# Reshaping a nanobody against TnpV

Our target was the TnpV protein from Eubacteriales. The site combined a loop, the helices on either side of it, and a helical stretch farther along the chain.

Target sequence: MTDQKLIAGIFNDFLGLYTGKIQTGIRPLIEKYKNHPMLMGLLSNLDEAAKIQAPKAMKEIYSFYKEYRGRDLEDADWKELTEKARQISAGWEENEWVRRIVLEMISLLDPDDAERRRIALEVEKEMEAAEQKMNAA

Starting nanobody: QVQLQESGGGLVQPGGSLRLSCAASGSISGALLMGWYRQAPGKQREPVAISTRGGATNYAEPVKGRFTISRDNAQNKVYLQMNSLKPEDTAVYYCWLVFIDAPGPSWGQGTQVTVSS

Numbering runs sequentially along each chain, without an antibody scheme. At the outset, CDR2 lay against the target's Leu46, Asp47 and Ala50, while CDR3 and the framework met the stretch from Leu17 to Ile26. CDR1 touched both patches. Every structure here was computed and every effect on binding predicted from it; nothing was measured. Each round made one change to the working design, the best so far.

## Round 1: P103T

We began in CDR3, where threonine replaced Pro103, whose backbone hydrogen-bonded to that of the target's Gly25. The change was predicted to diminish binding and was set aside. No reliable pose emerged, so we can only suspect that proline's rigidity helped hold this version of the loop.

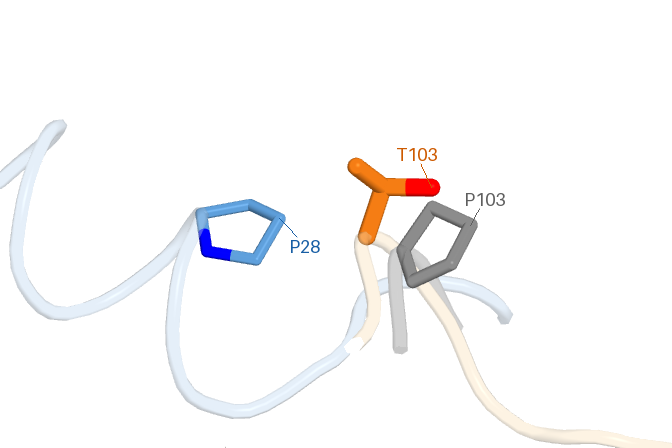
P103T near the target's Pro28, with the old side chain gray, the new one orange and target residues blue. Throughout, dashed lines are the polar contacts of just the one model drawn; the discussion ignores those that don't recur across predictions.

## Round 2: A102M

Next door, Ala102, which only grazed the target's Gly25 and Pro28, became methionine. Predicted binding stayed about level, and alanine remained. Methionine found no lasting partner, so its length apparently added little.

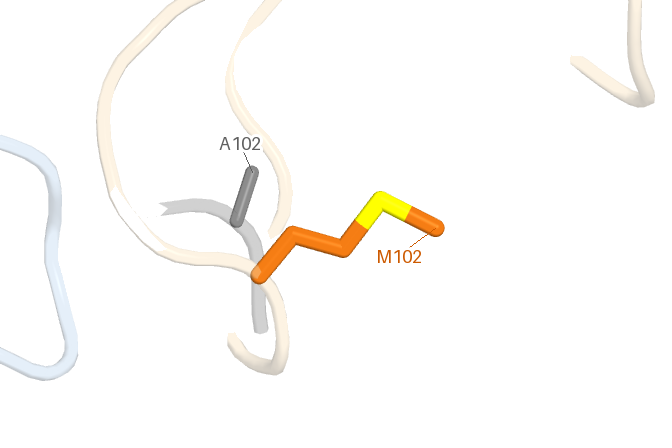
A102M, with no target residue near enough to draw.

## Round 3: W96Y

At the base of CDR3, Trp96 rested against the target's Tyr18 and Gly20. Changing it to tyrosine was predicted to boost binding, and this became the working design.

Tyr96 lay against the target's Thr19 and Gly20 and hydrogen-bonded to the Tyr18 backbone. The binder's Phe99 gained a backbone bond to target Ile26, although framework Tyr37 lost its bonds to target Thr19 and Gly20. A smaller ring tipped with a hydroxyl probably suited this exposed backbone.

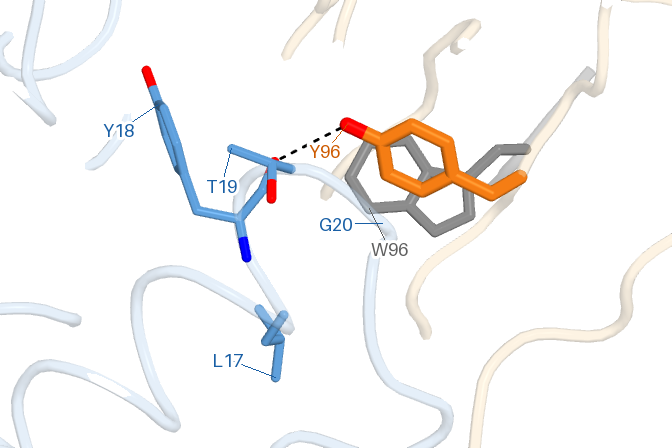
W96Y beside the target's Leu17, Tyr18, Thr19 and Gly20.

## Round 4: D101W

Tryptophan then replaced CDR3's Asp101, which formed a salt bridge with the target's Arg27. Predicted binding diminished sharply, so aspartate stayed. The nanobody could not be placed with confidence, plausibly because a bulky, neutral ring had displaced the arginine's charge partner.

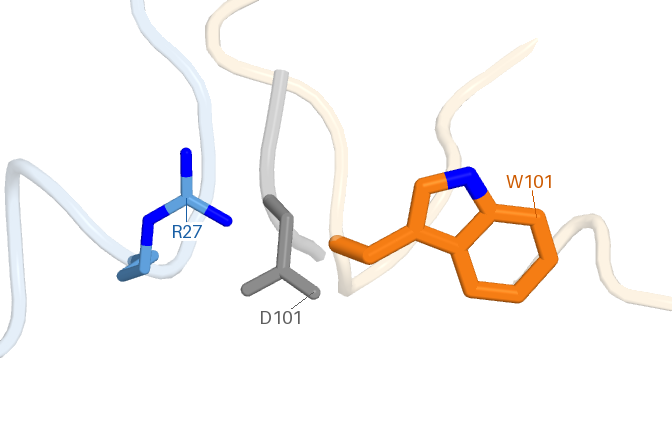
D101W with the target's Arg27.

## Round 5: G55H

Over in CDR2, Gly55 brushed the target's Asp47. Histidine here was predicted to diminish binding greatly and was rejected. The complex had no dependable arrangement. So faint a contact hardly explains that, but the turn may have needed glycine's small size or backbone freedom.

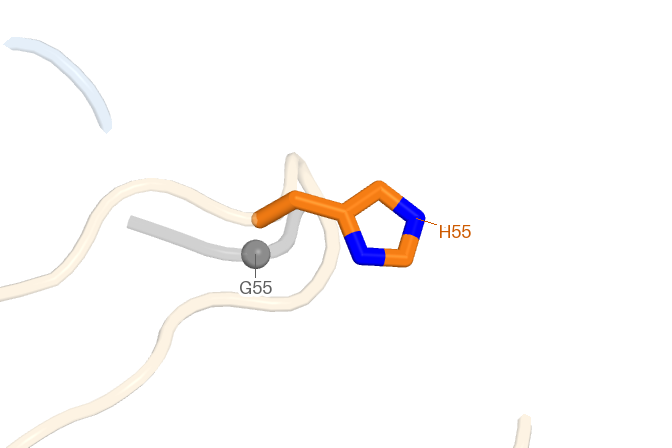
G55H, with no target residue within drawing distance.

## Round 6: T57W

CDR2's Thr57, at the fringe of the target's Ala50, became tryptophan. This diminished predicted binding, and we kept threonine. The large ring still only skimmed Ala50, while the binder's Phe99 lost its backbone bond to target Ile26. The bulk may have shifted the nanobody without adding useful packing.

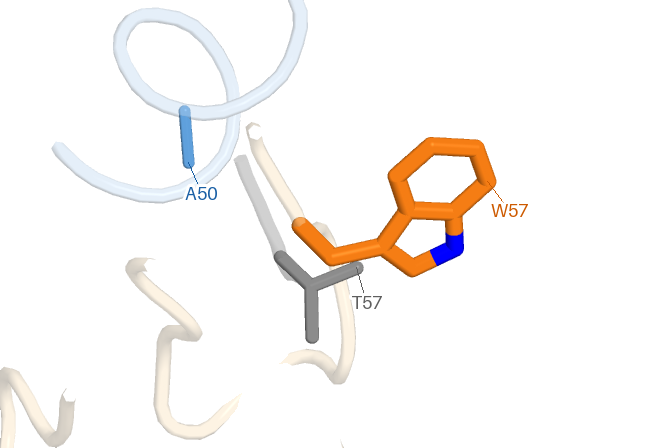
T57W next to the target's Ala50.

## Round 7: I50Y

Ile50 of CDR2 sat against the target's Tyr18 and was changed to tyrosine. Binding was predicted to diminish steeply, leaving the working design as it was. No trustworthy pose was found; perhaps the longer, rigid ring crowded a space that isoleucine already filled.

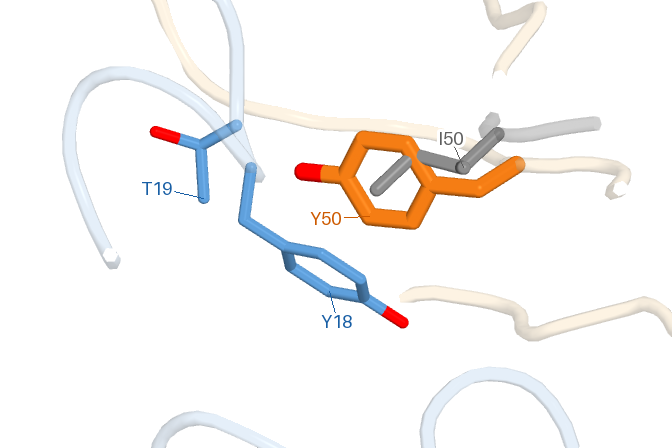
I50Y with the target's Tyr18 and Thr19.

## Round 8: T52V

Now consider CDR2's Thr52, which touched the target's Leu46 and Asp47 and hydrogen-bonded to the latter. Valine in its place was predicted to diminish binding severely and was dropped. Its pose was uncertain. Since valine is nearly threonine's shape, with a methyl for the hydroxyl, losing the bond to Asp47 was the likely cause.

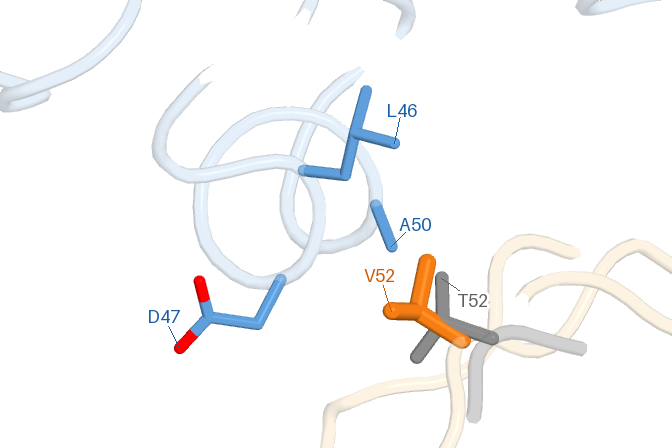
T52V among the target's Leu46, Asp47 and Ala50.

## Round 9: F99D

Back in CDR3, aspartate replaced Phe99, which paired backbone to backbone with the target's Ile26. The prediction was diminished binding, so phenylalanine stayed. Asp99 held no stable contact, and neighboring Ile100 lost its backbone bond to target Arg27, though framework Tyr37 regained contacts with target Thr19. The phenylalanine side chain may have supported the loop shape needed for pairing.

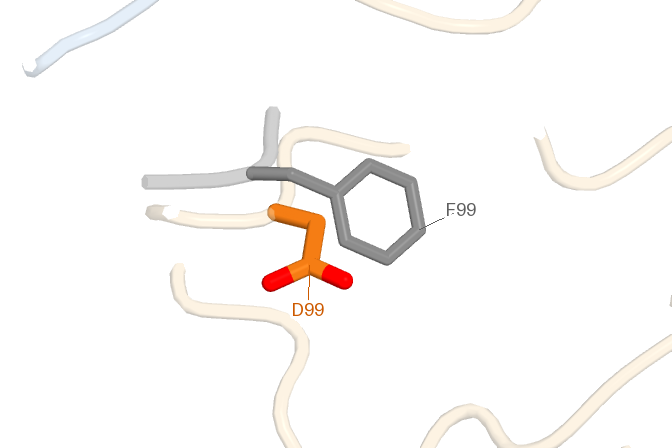
F99D, with no target residue close enough to appear.

## Round 10: G55T

We returned to the binder's Gly55 and its glancing contact with target Asp47, this time with threonine. It was predicted to diminish binding and was not retained. Thr55 made no persistent contact, and the bond between binder Phe99 and target Ile26 disappeared. As with histidine, a side chain seemed to strain this turn.

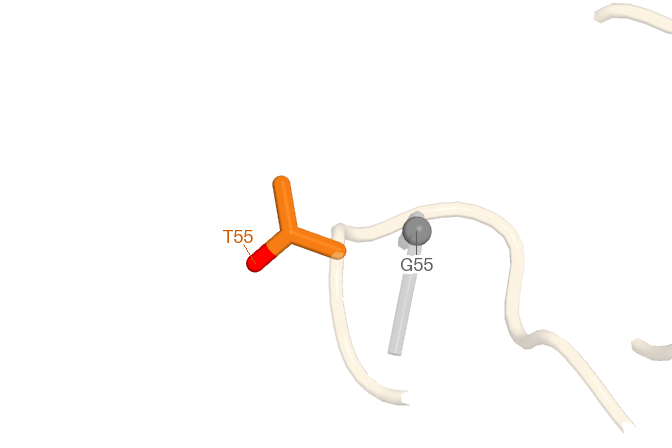
G55T, with no target residue in drawing range.

## Round 11: L33G

CDR1's Leu33, which spanned the target's Tyr18 and Leu46, became glycine. Predicted binding diminished by a wide margin, and leucine was kept. No convincing complex resulted, probably because removing the side chain emptied a hydrophobic junction between the two patches.

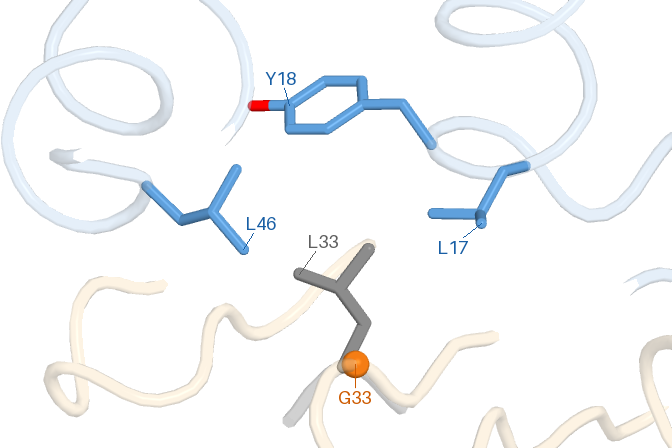
The L33G variant laid onto the earlier design's pose, with the target's Leu17, Tyr18 and Leu46.

## Round 12: I100W

In CDR3, Ile100 shared a backbone hydrogen bond with the target's Arg27. Tryptophan there was predicted to boost binding, and it joined Tyr96 in the working design. Trp100 bonded to the backbones of target Ile26 and Arg27 and nestled against both residues and Ile30. The broad ring likely covered nonpolar surface while reinforcing the backbone pairing.

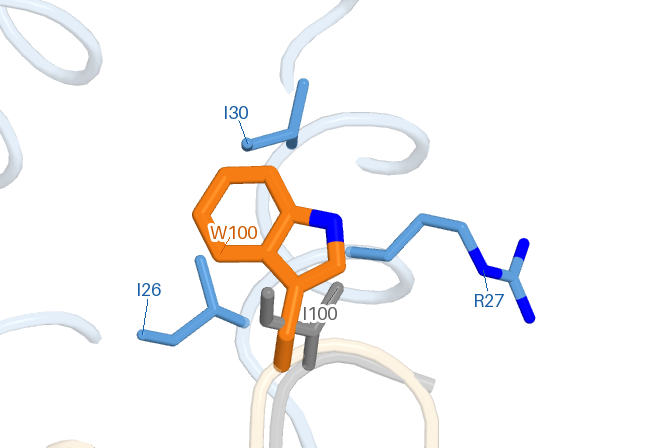
I100W with the target's Ile26, Arg27 and Ile30.

## Round 13: A56D

CDR2's Ala56, lying against the target's Asp47, became aspartate. The change was predicted to diminish binding drastically and was discarded. It gave no credible pose, and repulsion between neighboring carboxylates is the natural suspect.

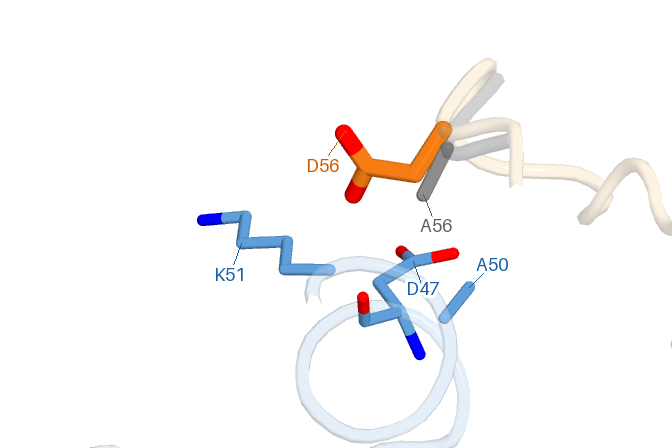
A56D near the target's Asp47, Ala50 and Lys51.

## Round 14: A56F

The same alanine, still against target Asp47, then became phenylalanine. This boosted predicted binding and was carried forward. Phe56 kept the Asp47 contact and reached the target's Lys51. An uncharged ring could plausibly lie along lysine's hydrocarbon stem without repelling the aspartate.

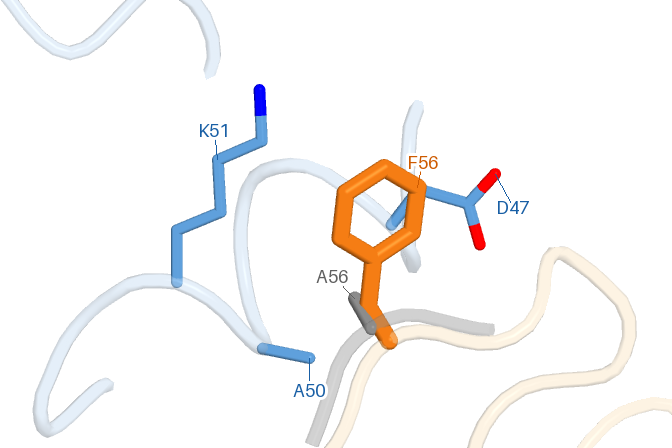
A56F near the target's Asp47, Ala50 and Lys51.

## Round 15: P103T

Threonine again replaced the binder's Pro103, which by now only skirted the target's Gln23, Thr24 and Gly25. Binding was predicted to remain essentially unchanged, so proline stayed. Thr103 made a backbone bond to target Thr24. Proline no longer supplied the Gly25 bond, which may explain why a change that was costly earlier was now tolerated.

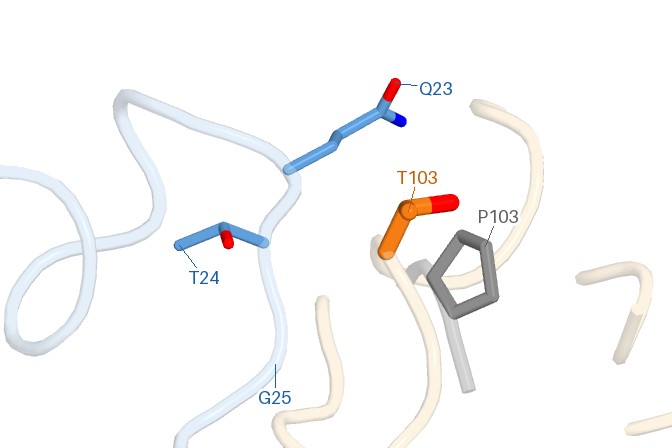
P103T with the old binder laid onto the new pose, beside the target's Gln23, Thr24 and Gly25.

## W96Y+I100W+A56F

The best design combined these three changes. Together they were predicted to boost binding greatly over the start, although confidence in the modelled interface was moderate.

Final sequence: QVQLQESGGGLVQPGGSLRLSCAASGSISGALLMGWYRQAPGKQREPVAISTRGGFTNYAEPVKGRFTISRDNAQNKVYLQMNSLKPEDTAVYYCYLVFWDAPGPSWGQGTQVTVSS

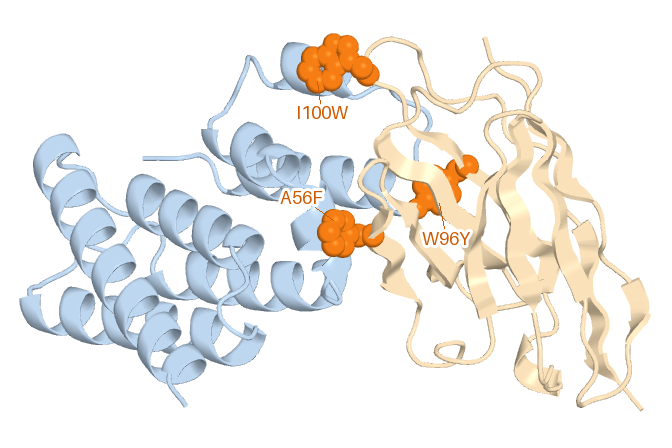
The whole final complex, with the target pale blue, the binder pale orange and the side chains of W96Y+I100W+A56F as orange spheres.

So what did this target want? Around its Tyr18 and Leu46, the predictions favored aliphatic packing from the binder's Leu33 and Ile50, with Tyr96 offering a hydroxyl to the nearby target backbone. Around its Asp47 and Lys51, they favored a hydrogen-bond donor at binder position 52 and a neutral aromatic at 56. Along its Ile26, Arg27 and Ile30, they favored CDR3 backbone pairing through Phe99 and Trp100, a large ring at 100 and a negative charge at 101.

They argued against an acid at binder position 56 or 99, replacing Gly55, extra bulk at 50 or 57, and stripping away Leu33's side chain, Thr52's hydroxyl or Asp101's charge. Larger side chains were favored where they reached more target surface while preserving the contacts already there.